Client: My target is a glutaredoxin-like domain from Gammaproteobacteria. The site covers an exposed strand and the loops and helices around it.

The target sequence is: MGAELILYTREGCHLCEQMQRELVILKDWPEFQLRIVDIDEDPALRERFNEKVPVLTLGEDIICCHRLDRHGLAAALRPD

My starting antibody Fv is: VH: EVQLQQSGPVLVKPGASVKISCKASGYDFTKHWMHWVRQSNGKSLEWIGRIYPGRSITSYKHNFKDKASLTVDKSSSTAYMELHSLTSEDSAVYYCAREDFDYWGQGTTLTVSS VL: QAVVTQESALTTSPGETVTLTCRSSTGAVADARSWNWVQEKPDHLFTGLIAGKNKRLPGVPARFSGSLIGDKAALTITGAQTEDEAIYFCALRYRLQYVFGGGTKLTVL

Here is the predicted structure of the unmutated complex.
Amino acid sequence: MGAELILYTREGCHLCEQMQRELVILKDWPEFQLRIVDIDEDPALRERFNEKVPVLTLGEDIICCHRLDRHGLAAALRPD
Amino acid sequence: EVQLQQSGPVLVKPGASVKISCKASGYDFTKHWMHWVRQSNGKSLEWIGRIYPGRSITSYKHNFKDKASLTVDKSSSTAYMELHSLTSEDSAVYYCAREDFDYWGQGTTLTVSS
Amino acid sequence: QAVVTQESALTTSPGETVTLTCRSSTGAVADARSWNWVQEKPDHLFTGLIAGKNKRLPGVPARFSGSLIGDKAALTITGAQTEDEAIYFCALRYRLQYVFGGGTKLTVL
């Protein structure tokens, strides 16, 4: 199975839509699954990620906030 | 013609995991969302989540985010739902349904019993 | 999270017009992004009727129509037929989530 990334988002978030589009169009990257989560549906997530969305994670590790960090993502997806 | 063929009924004990399959035919599997829905006794429907097979994009109902995991195998046009940590409350008939809820699988009965 | 409410049962006769409604606990149903109508016939035979609020899906008879009536989503069957006896569900879409109603059992006598 490929890695599962979680993209934390919010309604009306332009940067969230942009990061999702950038993730979808990636080519020649390791396979990954992308779970989209709305932080306003969970008070704990809202408190944690309030103004930080979009937040891209793998497991408990935050890869990036606001804008896609392609180098950070590539490092996170690299097998060891 | 669009068809969604689900795997057969499953009987498991509490605490187990199960993986239900939904094989699609008659359309481009990669271009349509696939939903998963369950129907418990008493006729209620609960939406569990959806997956876009072309890029494996998922979203889940909040109360199912730790219960269900959705995946696909594009080469066989098959969607999967794995259900974790099953309890008797998870006993239901589980359906896959294509985007717009236009076509549904025949259902997979899951019985969780000690 | 939103609770979606439908009439539990309705009775009509062949040839009559009947309207089923779908209401959200959060207020006007128009606050949802869209809604769908689904028919369940005996032995768990599910088929879609309406998507995107009012789009009749391919193969669905013209007597079925979707609309907004006040703050409720509506499914209207104009000239009900005996084969329309079924359970009808609405599903409201809220951005990343769908919420199904409890279903309306329509009896055609």

Consultant: Nothing here is measured; the structures and the effects on binding are all computed. Numbering runs sequentially along each chain.

Heavy Ser56 and Thr58 in CDR-H2 pair backbone to backbone with the target strand at Leu34 and Ile36, while heavy Arg55 reaches target Leu23 and Val24. Light Arg95, Leu96 and Gln97 in CDR-L3 meet the target around Thr9, Asp38 and Glu41.

Client: Can you tell me how binding shifts, if at all, with light Leu96→Ile?

Consultant: It is predicted to shift downward. Leucine rests against target Ile36, Val37 and Asp38, whereas the variant cannot be placed reliably. Branching closer to the backbone may fit that surface poorly.

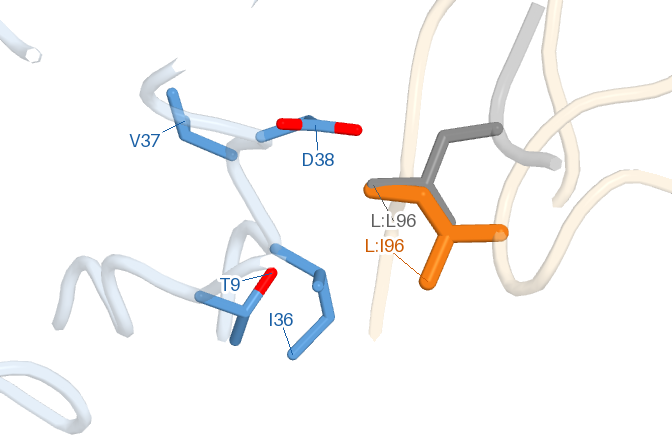
Light Leu96→Ile is shown with the old side chain gray, the new one orange, and target Thr9, Ile36, Val37 and Asp38 blue. The close-ups each come from a single predicted structure, whose polar contacts are dashed; the text counts only contacts that most of the models share.

Client: Does the heavy Thr58→Lys variant hold the target more tightly?

Consultant: Seemingly not; its predicted grip loosens greatly. Threonine touches target Gln33 and pairs with Leu34 and Ile36, but with lysine no dependable arrangement emerges. A long, charged side chain may disturb the strand pairing.

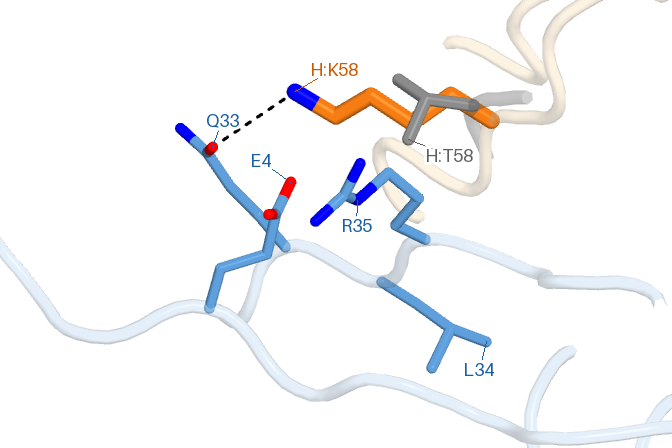
Heavy Thr58→Lys is shown beside target Glu4, Gln33, Leu34 and Arg35.

Client: Does light Arg95→Tyr weaken or strengthen binding?

Consultant: It strengthens predicted binding and enters the parent sequence. Arginine hydrogen-bonds to target Thr9, touches Glu11 and forms a salt bridge with Asp38. Tyrosine keeps a bond to Thr9, adds one to the Arg10 backbone, and lies against Arg10, Glu11 and Asp38. The ring's broader fit seems to outweigh losing both the salt bridge and light Gln97's packing against target Glu41.

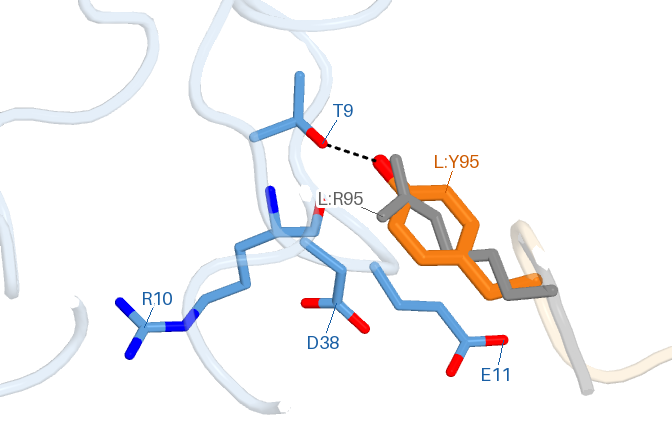
Light Arg95→Tyr is shown with target Thr9, Arg10, Glu11 and Asp38.

Client: Which direction does affinity move with heavy Arg55→Met?

Consultant: Downward, by prediction. In the parent sequence, arginine hydrogen-bonds to the backbone of target Leu23, Val24 and Leu26. Methionine only leans on Val24, and light Leu96 also loses contact with target Val37. The likely cost is that methionine's side chain cannot donate hydrogen bonds.

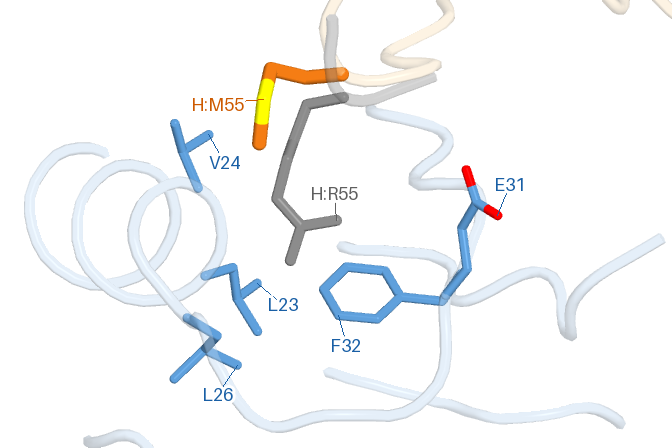
Heavy Arg55→Met is shown near target Leu23, Val24 and Leu26.

Client: Say whether heavy Ile57→Lys hurts or helps binding.

Consultant: It is predicted to hurt badly. Isoleucine sits against target Ile36, while the lysine variant's placement is uncertain. Burying a charge against that hydrophobic side chain is probably costly.

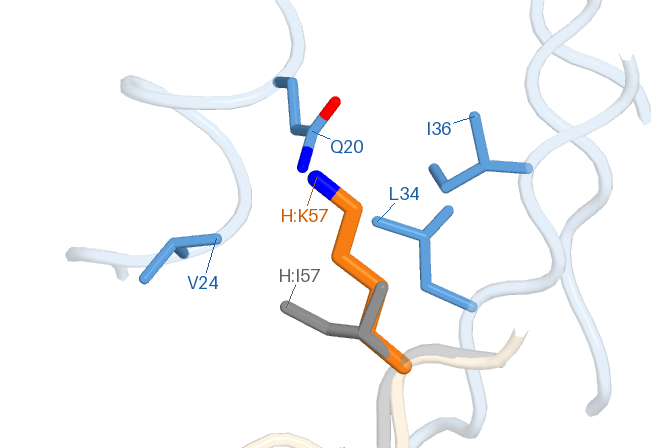
Heavy Ile57→Lys is overlaid on the parent's pose near target Gln20, Val24, Leu34 and Ile36.

Client: How does binding shift, if at all, with heavy Arg55→Phe?

Consultant: Sharply downward in the prediction, with no trustworthy picture of the complex. Phenylalanine cannot replace arginine's bonds to the target backbone, and its rigid ring may also fit poorly by target Val24.

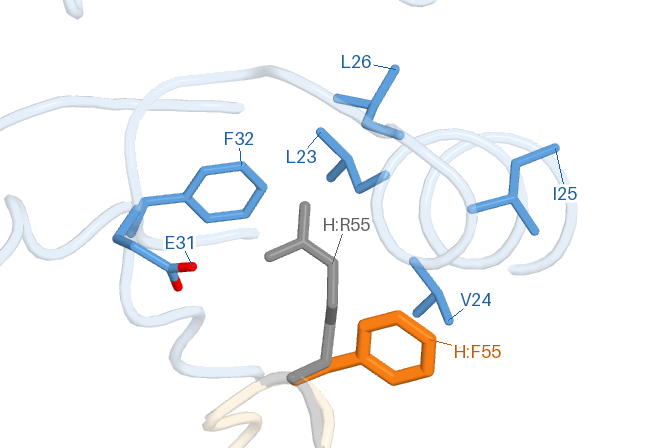
Heavy Arg55→Phe is overlaid on the parent's pose near target Leu23, Val24, Leu26 and Phe32.

Client: Does the heavy Thr58→Ser variant hold on more tightly?

Consultant: Seemingly not; its modelled grip loosens. Backbone pairing with target Leu34 and Ile36 survives, but light Tyr95 loses its bond to the target Arg10 backbone. Serine lacks threonine's beta branch, which may help hold this segment extended.

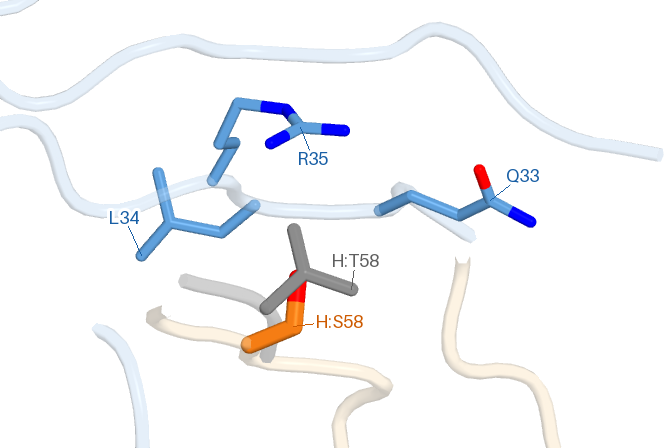
Heavy Thr58→Ser is shown beside target Gln33, Leu34 and Arg35.

Client: Does heavy Arg55→Val weaken or strengthen binding?

Consultant: It weakens computed binding. Valine still touches target Val24 but makes none of arginine's bonds to the Leu23, Val24 and Leu26 backbone. As with methionine, nonpolar contact alone appears insufficient at this helix end.

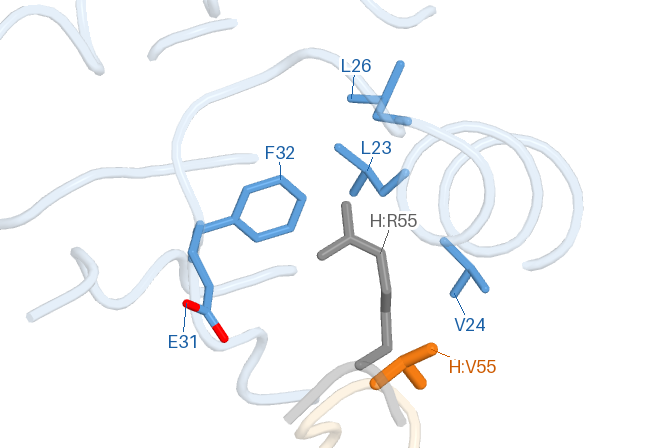
Heavy Arg55→Val is shown near target Leu23, Val24 and Leu26.

Client: Which way does affinity move with light Tyr95→Asn?

Consultant: Predicted affinity moves far downward. Tyrosine bonds to target Thr9 and Arg10 and covers Glu11 and Asp38, whereas the variant has no reliable bound position. Asparagine can hydrogen-bond too, but presumably lacks the ring's reach and surface.

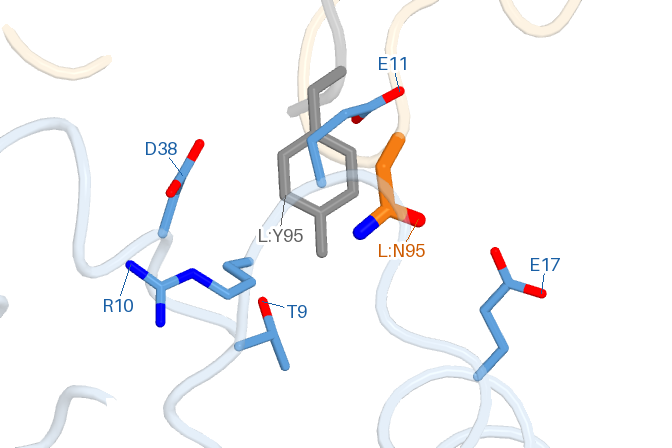
Light Tyr95→Asn is shown with target Thr9, Arg10, Glu11 and Asp38.

Client: Tell me whether light Gln97→Asp hurts or helps.

Consultant: It helps predicted binding, and the parent sequence takes up the mutation. Glutamine by now only grazes target Glu41, and aspartate puts a negative charge near that same acidic residue. Like charges ordinarily repel, so the contacts do not explain the gain.

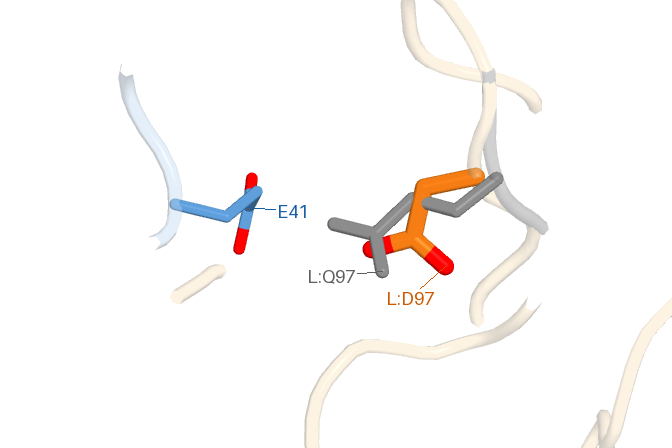
Light Gln97→Asp is shown beside target Glu41.

Client: Could you tell me how binding shifts with heavy Ile51→Trp?

Consultant: It is expected to shift downward. This CDR-H2 isoleucine scarcely reaches target Gln33. Tryptophan presses against Gln33 and Met1, but heavy Lys65 in the framework loses a backbone hydrogen bond with target Arg35. The added bulk may unsettle the neighboring interface.

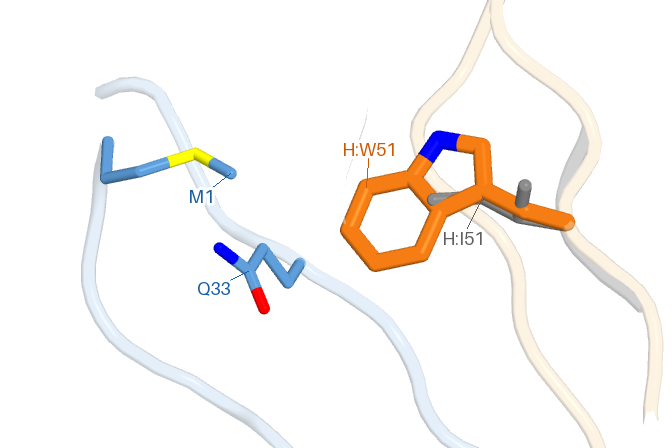
Heavy Ile51→Trp is shown with target Met1 and Gln33.

Client: Does the heavy Thr58→Val variant grip more tightly?

Consultant: Seemingly not; its predicted grip stays similar, so threonine remains. Valine preserves the pairing with target Leu34 and Ile36 and adds contact with Gln33 and Arg35, while heavy Lys65's bond to target Arg35 disappears. Alongside serine and lysine, this suggests that a compact, beta-branched shape matters more than the hydroxyl.

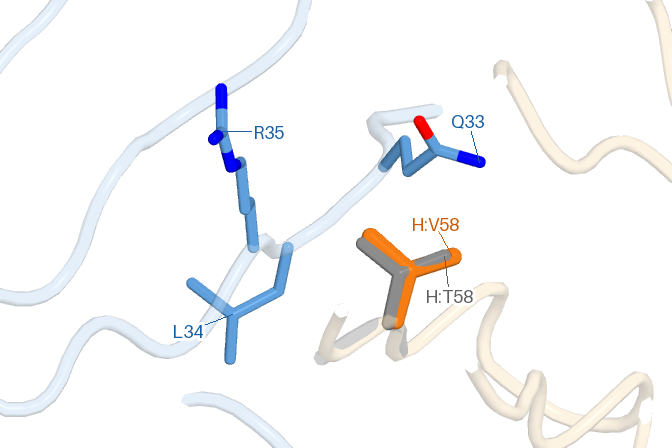
Heavy Thr58→Val is shown beside target Gln33, Leu34 and Arg35.

Client: Does heavy Ser59→Ile weaken or strengthen binding?

Consultant: It strengthens modelled binding and joins the parent sequence. Either residue at this CDR-H2 position merely brushes target Ile36, and heavy Lys65's bond to target Arg35 is lost, so the contacts offer no explanation. Isoleucine's preference for strands might steady the paired segment.

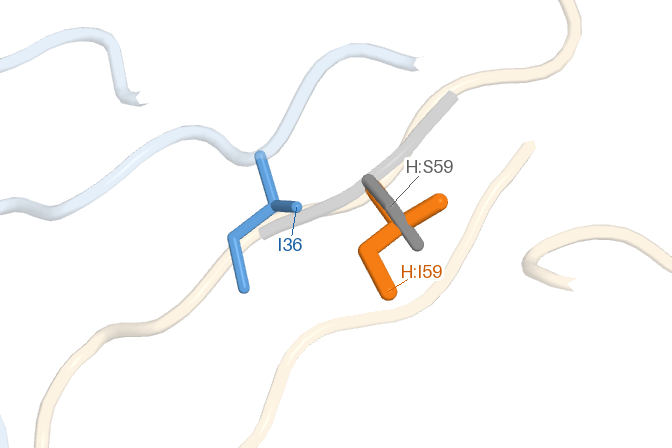
Heavy Ser59→Ile is shown near target Ile36.

Client: Which direction does affinity move with heavy Ile57→Val?

Consultant: Nowhere much; predicted affinity stays put, and isoleucine is kept. Valine retains the contact with target Ile36 and also meets Leu34. Either branched hydrophobic residue seems to suit this patch.

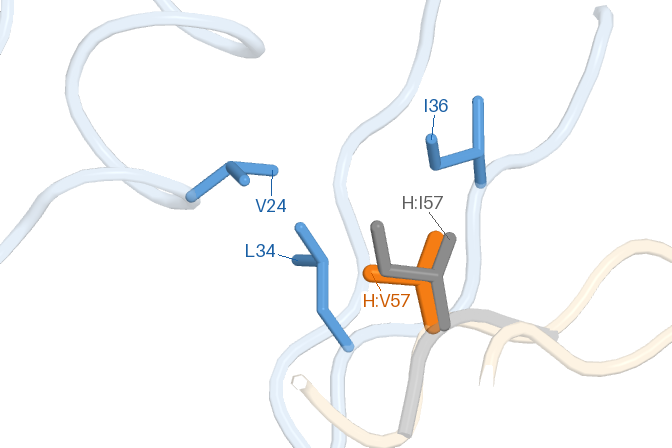
Heavy Ile57→Val is shown with target Val24, Leu34 and Ile36.

Client: Say whether heavy Ser56→Thr hurts or helps binding.

Consultant: Neither, by prediction, so serine stays. Both residues touch target Gln33 and pair with the Leu34 backbone, an interaction that probably gains little from an extra methyl group.

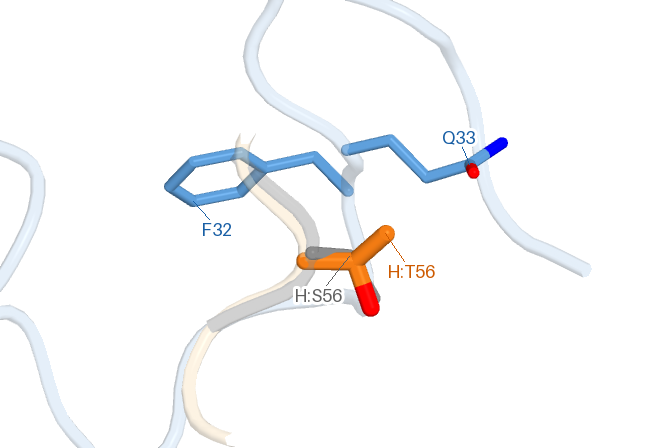
Heavy Ser56→Thr is shown beside target Phe32 and Gln33.

Client: Which design comes out best overall?

Consultant: The one carrying light Arg95→Tyr, light Gln97→Asp and heavy Ser59→Ile. It is predicted to bind far better than the starting design, and its interface is modelled with confidence.

Its sequence is: VH: EVQLQQSGPVLVKPGASVKISCKASGYDFTKHWMHWVRQSNGKSLEWIGRIYPGRSITIYKHNFKDKASLTVDKSSSTAYMELHSLTSEDSAVYYCAREDFDYWGQGTTLTVSS VL: QAVVTQESALTTSPGETVTLTCRSSTGAVADARSWNWVQEKPDHLFTGLIAGKNKRLPGVPARFSGSLIGDKAALTITGAQTEDEAIYFCALRYYLDYVFGGGTKLTVL

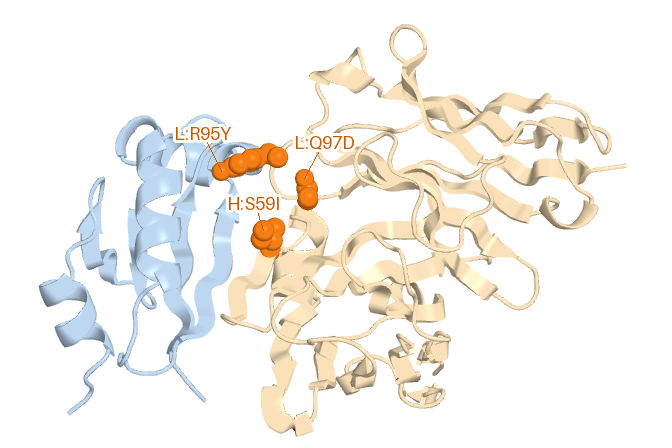
The final complex is shown with the target pale blue, the binder pale orange, and side chains that differ from the start as orange spheres.

Client: What does this target want from a binder?

Consultant: The predictions favor a CDR-H2 that pairs with the target backbone at Leu34 and Ile36. That means serine or threonine at heavy 56, hydrophobic isoleucine or valine at heavy 57, and beta-branched threonine or valine at heavy 58. They also favor heavy Arg55 donating hydrogen bonds to the target's helix end, light Tyr95 spanning target Thr9 to Glu11, and light Leu96 against target Ile36 and Asp38. Heavy Ile59 and light Asp97 are preferred too, for unclear reasons.

They disfavor lysine at heavy 57 or 58, serine at heavy 58, nonpolar replacements for heavy Arg55, and tryptophan at heavy 51. In the light chain, they argue against shrinking Tyr95 to asparagine or exchanging Leu96 for isoleucine.